# Redesigning a Helix-and-Loop Binder for a YlxR Domain

The target is a YlxR domain-containing protein from Microlunatus.

Target sequence: MTEPAPVGGPGGPVRTCVGCRRRDAQDRLLRVVAEGTGVRVDPRRRAPGRGAYVHPDPACVALAVRKRAFGRTLRAPVDAAGAGESLLAHLGTNPSGTALGPGAGSG

Starting binder sequence: PLIFDFDFKAGGEKYPVYIPLTEENLEKLKRVLKGNKNVRFKGDIIIENFGPFKFKSEEDIILFAELIMLILKEKYGVDLNKDDMELIKQ

Predicted structure:
Amino acid sequence: MTEPAPVGGPGGPVRTCVGCRRRDAQDRLLRVVAEGTGVRVDPRRRAPGRGAYVHPDPACVALAVRKRAFGRTLRAPVDAAGAGESLLAHLGTNPSGTALGPGAGSG
Amino acid sequence: PLIFDFDFKAGGEKYPVYIPLTEENLEKLKRVLKGNKNVRFKGDIIIENFGPFKFKSEEDIILFAELIMLILKEKYGVDLNKDDMELIKQ
Repeated sequence: MTEPAPVGGPGGPVRTCVGCRRRDAQDRLLRVVAEGTGVRVDPRRRAPGRGAYVHPDPACVALAVRKRAFGRTLRAPVDAAGAGESLLAHLGTNPSGTALGPGAGSG
Repeated sequence: PLIFDFDFKAGGEKYPVYIPLTEENLEKLKRVLKGNKNVRFKGDIIIENFGPFKFKSEEDIILFAELIMLILKEKYGVDLNKDDMELIKQ
């Protein structure tokens, strides 16, 4: 299912961020896979199936959600708002650091 | 108003995003956000401590605010008018 990425340099294969569309080393990006109508971060890149890559940056997440890029890239019926919520929660793992933390985002 | 208070640049320069609220939306937001440890209620709803997030441009700040508004609308039934967003420099 998942095609191998082009051979990259020391940072691993090069992938395209689905938010900003810039290319970057794989180790600078989050790999995201479909899970039901949501998404899940795959930090070890071992989950089977199609993946989408996005910078760990709330602006890139927001842009991917606006463009509905997760559903398109993963070829899955992704709830765009839910994906955004899950990824923002992942980025703000410190409960005091995220404006829409677990109560606001996951509720 | 709903306020997203975060650092825009290294060195602490901030550009809060203000979203005007109806009485109805204010009450809905209070219910949705009750119990959230990252939210303060001081006359306005203030969501603080975007500390790990640094935005490189006004466009990125607006994109983030739009995402939050979409989440609030789709997941929590709070429909805020994004056309009323203001980015206020301090």

Structures and outcomes here are all computed, not measured: each change in binding reflects how a structure prediction model rates that variant's interface.

## The binder's second helix and the target's acidic patch

Round 1 makes two mutations in the binder's second helix, Ile71→Asp and Lys75→Glu. The result is a large predicted loss, so the starting design remains the running best. In that design, Ile71 rests against the target's Glu85, while Lys75 forms a salt bridge with the target's Asp79 and lies along Ala81 and Gly82. With both mutations in place, the model no longer settles on a reliable placement for the binder. A likely reason is charge: both new side chains are acidic, and they face a part of the target that already carries Asp79 and Glu85.

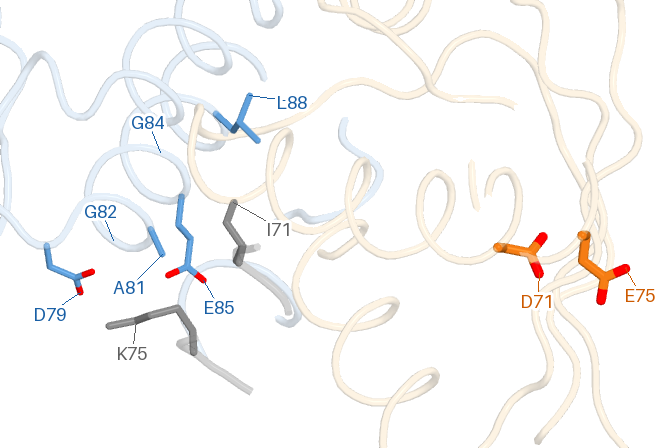
Ile71→Asp and Lys75→Glu laid onto the earlier design's pose, with the old side chains gray, the new ones orange, and target residues including Asp79, Ala81, Gly82 and Glu85 in blue. Here and below, any dashes link polar atoms that lie close in one sampled model; only those that persist from model to model count as bonds in the text.

Round 2 moves away from that helix with Pro16→Phe, in a strand, and Val32→Ile, in the binder's first helix. This pair is favored by the calculation, a plain gain, and both mutations are carried into the new running best. Neither original residue holds a lasting contact with the target. Phe16 doesn't either, but Ile32 now lightly meets the target's Leu100, Gly101 and Pro102. The slightly larger nonpolar side chain may help there, though the contact is faint and the two mutations are not separated.

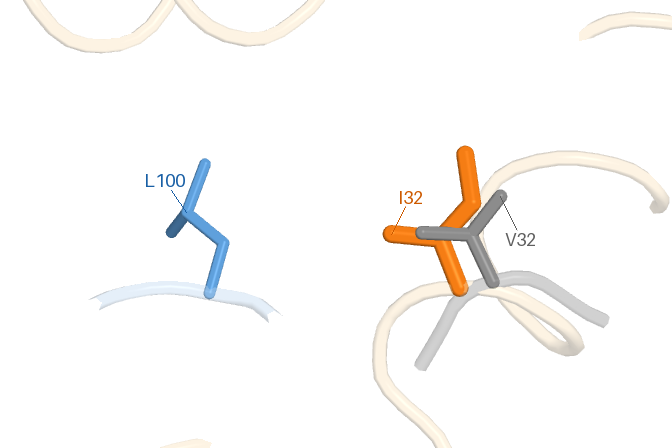
Val32→Ile, shown with the target's Leu100.

Round 3 combines Asn36→Tyr, in a loop, with Leu67→Met, Leu70→Tyr and Lys75→Tyr, all in the second helix. The variant is predicted to bind more weakly, by a plain margin, and the running best is unchanged. Met67 keeps the contacts of Leu67 with the target's Val61, Ala62 and Val65 but loses Leu88. Tyr70 reaches more of the target than Leu70 did, adding Val65 and Ala80 to Ala81. Tyr75 still lies along Ala81 and Gly82 and now meets Glu85, but the salt bridge to Asp79 is gone, as is the hydrogen bond from the Asn36 side chain to the backbone of the target's Ala99 and Leu100. The binder also shifts on the target. One plausible cost is the positive charge lost at position 75, but four mutations arrive together and none can be singled out.

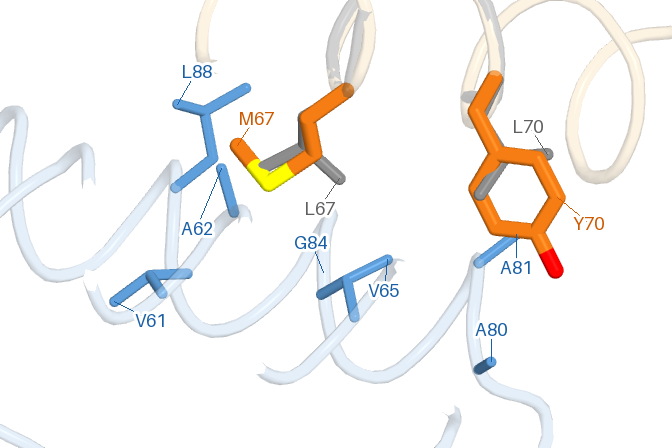
Leu67→Met and Leu70→Tyr, with target residues including Val61, Ala62, Val65, Ala80, Ala81 and Leu88.

## Loop residues facing the target's C-terminal end

Round 4 tests Asn36→Gly and Phe50→Val in loops, with Asp60→Glu and Tyr76→Gln in the second helix. The predicted effect is strongly negative, and nothing is carried forward. Before the change, Asn36 hydrogen-bonds through its side chain to the backbone of the target's Ala99 and Leu100, Phe50 lies against Ala99, Asp60 against Ala59, and Tyr76 both hydrogen-bonds to Glu85 and rests on Glu85 and Leu100. Afterward the binder's position can't be trusted. Glycine has no side chain with which to replace the hydrogen bonds of Asn36, which may be part of the loss; the other three mutations could contribute as well.

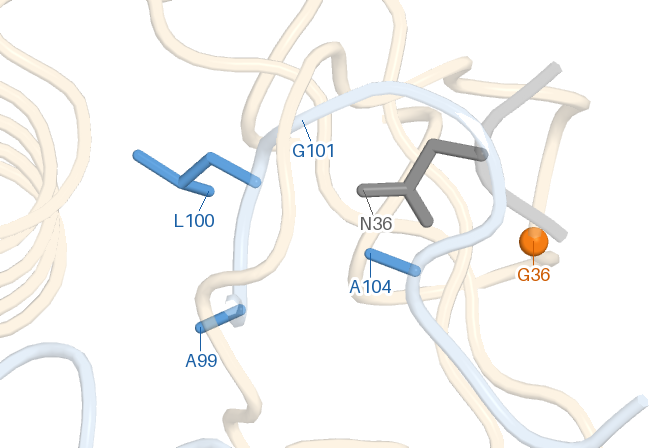
Asn36→Gly laid onto the earlier design's pose, near the target's Ala99, Leu100, Gly101 and Ala104.

Round 5 returns to the second helix with Leu67→Asn and Ile71→Phe. This variant is predicted to bind far more weakly, and the running best stands. Leu67 sits among the target's Val61, Ala62, Val65 and Leu88, while Ile71 touches Glu85 and Leu100. The mutated pair gives no dependable pose from which to read new contacts. Asparagine is polar and its surroundings at position 67 are nonpolar, a probable mismatch, though the effect of Phe71 can't be separated from it.

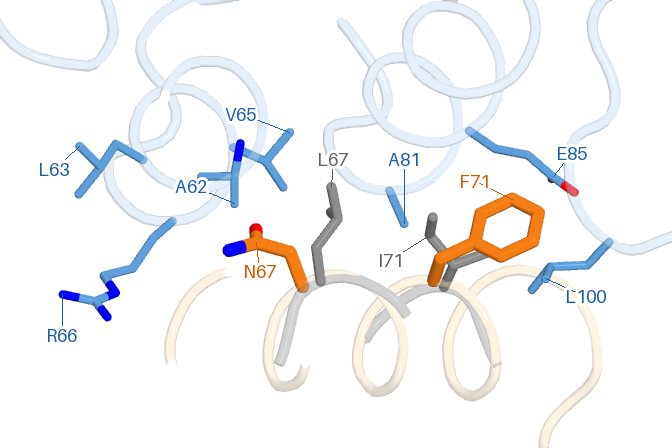
Leu67→Asn and Ile71→Phe laid onto the earlier design's pose, with target residues including Ala62, Val65, Ala81, Glu85 and Leu100.

Round 6 pairs Ile68→Met with Lys75→Arg, again in the second helix. The calculation sees essentially no change, and the running best is kept as it was. Met68 holds the same contact with the target's Leu100 that Ile68 made. Arg75 preserves the salt bridge to Asp79 and the contacts with Ala81 and Gly82, and adds a salt bridge to Glu85. Both replacements keep the character of the originals, nonpolar at 68 and positive at 75, which probably explains why the prediction hardly moves.

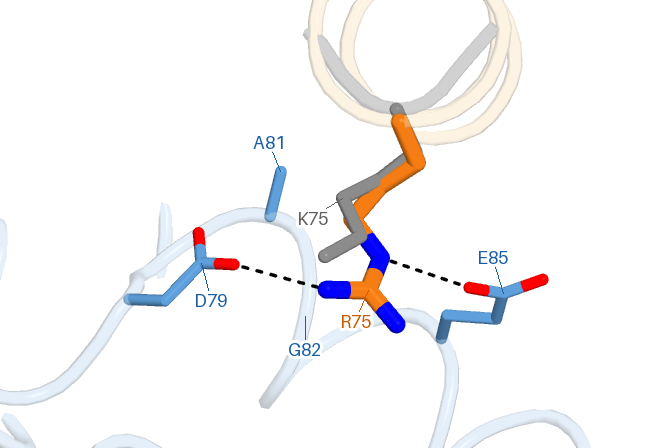
Lys75→Arg, with the target's Asp79, Ala81, Gly82 and Glu85.

## The middle of the second helix

Round 7 introduces Leu33→Thr in the first helix and Leu63→Lys, Glu66→Pro and Leu67→Phe in the second. A large predicted loss follows, and the mutations are dropped. The originals cover a broad stretch of the target: Leu33 meets Leu100, Leu63 meets the target's own Leu63, Glu66 forms a salt bridge with Arg66, and Leu67 fills its place among Val61, Ala62, Val65 and Leu88. No trustworthy arrangement remains afterward. Proline tends to disrupt helices, so Pro66 is a reasonable suspect, but the round does not isolate it.

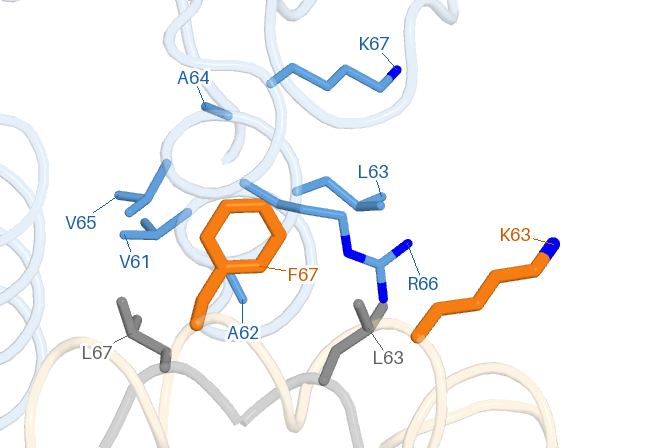
Leu63→Lys and Leu67→Phe laid onto the earlier design's pose, with target residues including Val61, Ala62, Leu63, Val65 and Arg66.

Round 8 changes two loop residues, Gly35→Ala and Lys37→Glu, and two in the second helix, Leu67→Asp and Ile71→Val. The set is heavily disfavored by the calculation, and the running best stays put. Gly35 only grazes the target's Gly103, and Lys37 has no stable contact. Leu67 and Ile71 are more engaged, the first with Val61, Ala62, Val65 and Leu88, the second with Glu85 and Leu100. The model finds no convincing pose for the variant. Placing a charged aspartate among the nonpolar neighbors of position 67 is a likely problem, with the other mutations still unresolved.

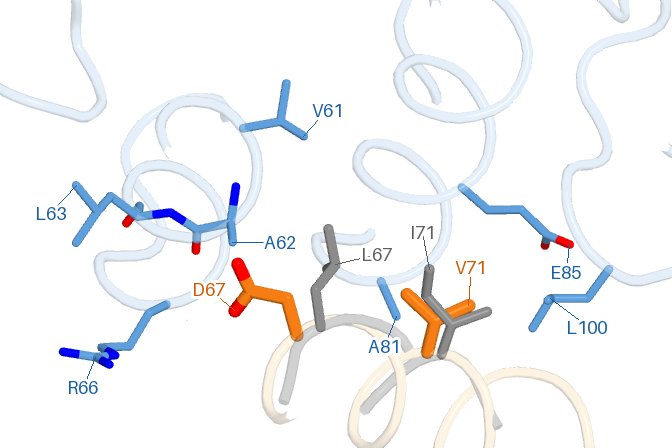
Leu67→Asp and Ile71→Val laid onto the earlier design's pose, with target residues including Val61, Ala62, Ala81, Glu85 and Leu100.

Round 9 brings Phe53→Met in a loop together with Phe64→Tyr, Leu67→Ser and Ile68→Val in the second helix. Predicted binding falls sharply, and none of the four is retained. In the running best, Phe53 rests against the target's Pro58 and Leu91, Phe64 against Pro58 and Leu88, Leu67 against Val61, Ala62, Val65 and Leu88, and Ile68 against Leu100. These contacts can't be followed into the variant, whose placement is uncertain. Serine is both smaller and more polar than leucine, so it probably fills the space at 67 poorly; how much the others matter is unknown.

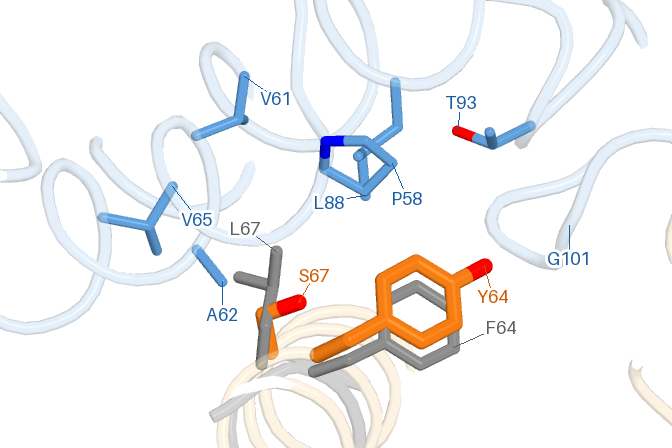
Phe64→Tyr and Leu67→Ser, with target residues including Pro58, Val61, Ala62, Val65 and Leu88.

Round 10 alters two adjacent helix residues, Glu66→Phe and Leu67→Glu. The outcome is a large predicted loss, and the running best does not change. Glu66 had paired its negative charge with the target's Arg66, while Leu67 had occupied the nonpolar site made by Val61, Ala62, Val65 and Leu88. The model is unsure where the altered binder sits. The swap takes an acid away from a basic residue and puts one among nonpolar side chains, and this misplaced charge may well account for the loss.

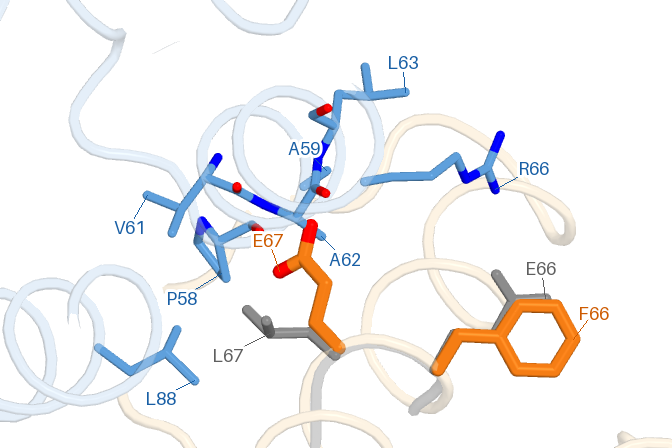
Glu66→Phe and Leu67→Glu laid onto the earlier design's pose, with target residues including Val61, Ala62, Arg66 and Leu88.

## Positions 70 and 75, and the aromatic loop

Round 11 joins Lys42→Glu in a strand and Gly51→Ser in a loop to Leu70→Phe and Lys75→Arg in the second helix. The variant is predicted to bind more tightly, a plain gain, and all four mutations enter the new running best. Residue 42 has no lasting contact before or after, and Ser51 gives up a faint touch on the target's Gly92. Phe70 extends the contact of Leu70 with Ala81 to Val65 and Ala80. Arg75 keeps the bridge to Asp79 and adds one to Glu85, and Ile71 now also meets Ala81. The larger aromatic side chain at 70 may contribute, but the round credits no single mutation, and arginine at 75 made no clear difference in Round 6.

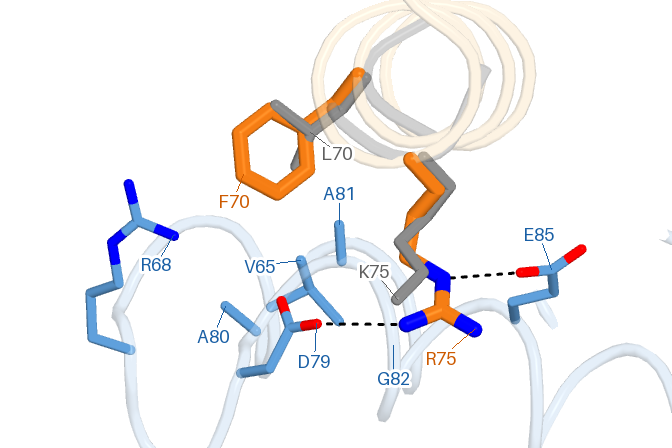
Leu70→Phe and Lys75→Arg, with target residues including Val65, Asp79, Ala80, Ala81, Gly82 and Glu85.

Round 12 tries Phe55→Ile in a loop and Leu67→Tyr in the second helix. This combination is strongly disfavored by the calculation, and the running best holds. Phe55 had rested on the target's Pro58; Ile55 makes no lasting contact. Tyr67 still meets Ala62, Val65 and Leu88 but loses Val61. Nearby, Phe53 lets go of Leu91, Phe64 of Leu88, and Asp60 of Ala59, although Leu63 gains Ala59 and Ala62. Losing the aromatic ring at 55 could explain the missing contact with Pro58, while the share owed to Tyr67 stays open.

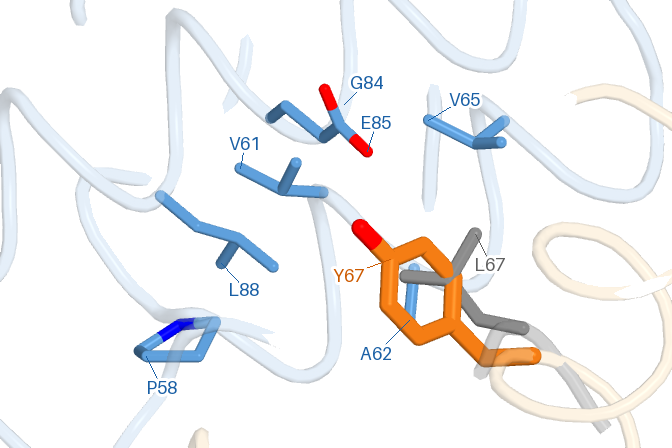
Leu67→Tyr, with target residues including Pro58, Val61, Ala62, Val65 and Leu88.

Round 13 pairs Phe55→Leu with Glu66→Ala. Here too the predicted effect is strongly negative, and both mutations are set aside. Leu55, like Ile55 before it, fails to keep the contact with the target's Pro58. Glu66 touches the target's Arg66 only lightly in this running best, and Ala66 does not touch it at all. The whole binder also shifts. Leucine is nonpolar but lacks an aromatic ring, which again may be what position 55 misses, though alanine's loss of charge at 66 is an alternative.

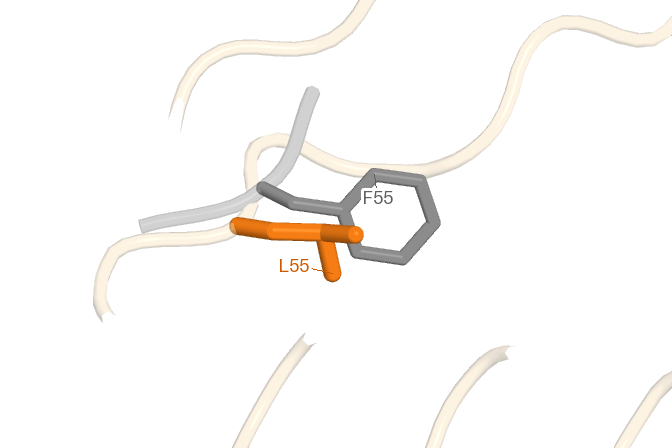
Phe55→Leu, with the old binder laid onto the new pose and no target residue close enough to be drawn.

Round 14 mutates Leu67→Gln and Phe70→Ile, both in the second helix. Predicted binding drops by a large margin, and the running best remains in place. Leu67 has its familiar neighbors, Val61, Ala62, Val65 and Leu88 on the target, and Phe70 lies against Val65, Ala80 and Ala81. The new pose is too uncertain to show which contacts survive. Glutamine's polar side chain is a probable poor match for the nonpolar site at 67; whether Ile70 adds to the harm is not shown.

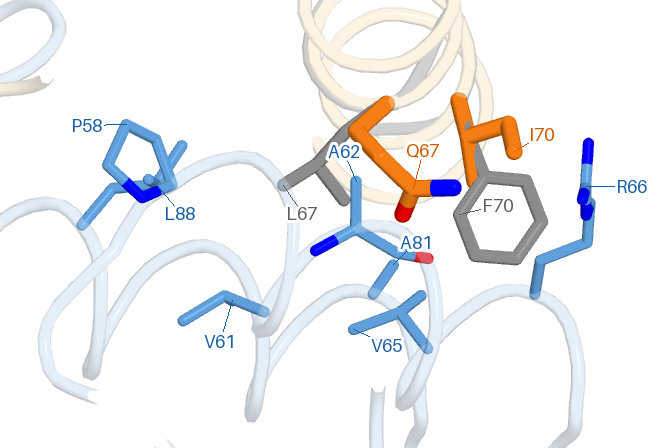
Leu67→Gln and Phe70→Ile laid onto the earlier design's pose, with target residues including Val61, Ala62, Val65, Ala81 and Leu88.

## The strand and loop beside the target's C-terminal segment

Round 15 combines Glu48→His, in a strand, with Phe70→Leu, in the second helix. The prediction is nearly level with the running best, which is retained. Glu48 had only brushed the target's Ala99 and Leu100, whereas His48 hydrogen-bonds through its side chain to the backbone of Ala99. Asn36 gains a similar bond to the backbone of Gly101. Against this, Leu70 keeps only light contact with Val65 and Ala81. The smaller side chain at 70 may give up contact that the new hydrogen bonds offset, but the pair is not tested apart.

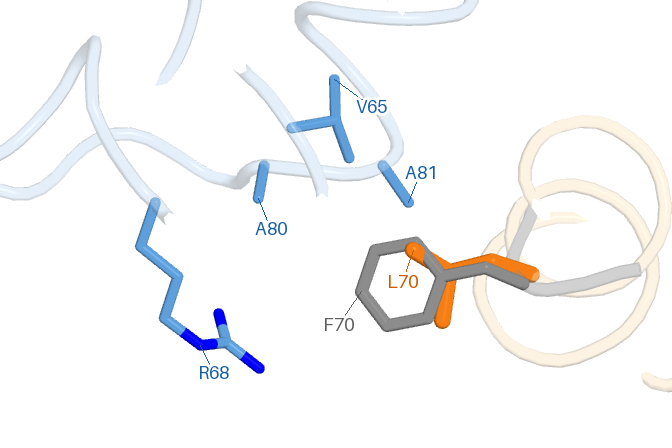
Phe70→Leu, with the target's Val65, Arg68, Ala80 and Ala81.

Round 16 changes Asp5→Tyr and Phe6→His in the first strand, Leu33→Phe in the first helix, and Glu48→Leu in a later strand. The variant shows a plain predicted loss, and nothing is carried forward. Residues 5 and 6 lack stable target contacts both before and after. Phe33 gains a contact with the target's Leu100, while Leu48 gives up the light touches of Glu48 on Ala99 and Leu100. The contacts alone do not explain the result, since the clearest change is a gain.

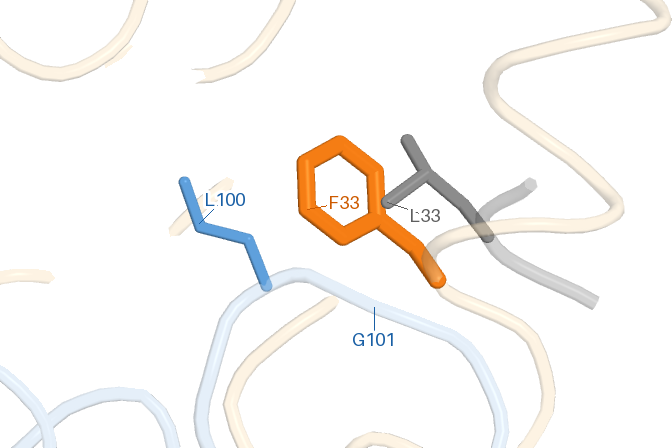
Leu33→Phe, with the target's Leu100 and Gly101.

Round 17 puts together Asn36→Tyr and Pro52→Leu in loops with Glu66→Asp and Tyr76→Thr in the second helix. Predicted binding is far weaker, so the running best survives intact. Several new contacts look respectable: Tyr36 hydrogen-bonds to the backbone of the target's Leu100 and rests on Leu100 and Gly101, Leu52 meets Gly92, and Asp66 forms a salt bridge with Arg66. However, Thr76 loses both the hydrogen bond and the contact that Tyr76 made with Glu85. The binder shifts, Leu67 leaves Val61, and Arg75 leaves Ala81 and Gly82. Threonine is smaller than tyrosine and has no ring, a possible reason for the lost contact, but the four mutations can't be ranked.

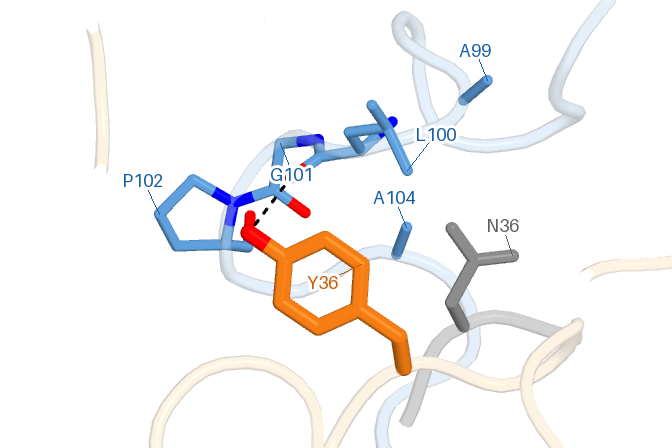
Asn36→Tyr, with target residues including Ala99, Leu100, Gly101 and Pro102.

The best design overall is the one from Round 11, carrying Phe16, Ile32, Glu42, Ser51, Phe70 and Arg75. Compared with the start, it shows a large predicted gain.

Final binder sequence: PLIFDFDFKAGGEKYFVYIPLTEENLEKLKRILKGNKNVRFEGDIIIENFSPFKFKSEEDIILFAELIMFILKERYGVDLNKDDMELIKQ

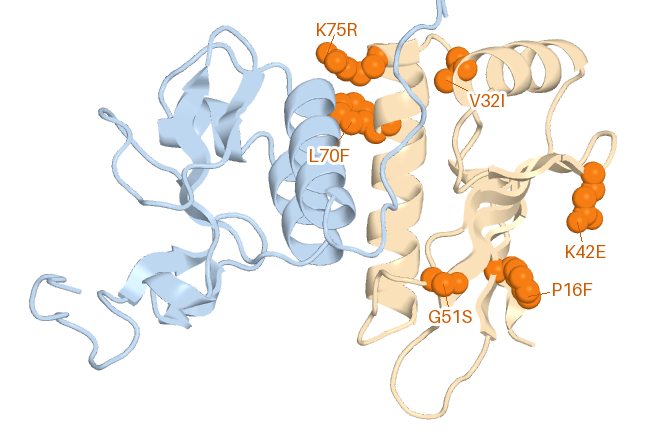
The whole final complex, with the target in pale blue, the binder in pale orange, and side chains that differ from the start as orange spheres.

## What this target wants from a binder

The predictions favor a nonpolar core along the binder's second helix. Leucine at 67, set among the target's Val61, Ala62, Val65 and Leu88, is the clearest case: every replacement tried, whether polar, acidic, aromatic or methionine, appears in a losing variant. Each had companions, so the pattern is strong but not proof. Position 71 likewise favors isoleucine over the aspartate, phenylalanine and valine tried, with the same caution. Position 70 is more forgiving, since phenylalanine and leucine come out about level when His48 accompanies the leucine.

At 75, a positive side chain suits the target's Asp79 and Glu85. Lysine and arginine both serve, while glutamate and tyrosine appear only in losing sets. Acids are best avoided at 71 and 75.

At the loops, phenylalanine at 55 looks valuable against Pro58, as isoleucine and leucine both lose that contact. Asparagine at 36 offers side-chain hydrogen bonds to the backbone near Ala99 and Leu100, and neither glycine nor tyrosine appears in a successful variant. Tyrosine at 76, which engages Glu85, is also worth keeping, although glutamine and threonine were tried only in company.

Glutamate at 66 suits the target's Arg66 by charge, yet its contact is light in the later designs, and even aspartate, which keeps the salt bridge, falls within a losing set. The broader lesson is that an added contact does not guarantee a better prediction. The safest course is to preserve the helix core and its matching charges, then test changes at the edges one at a time.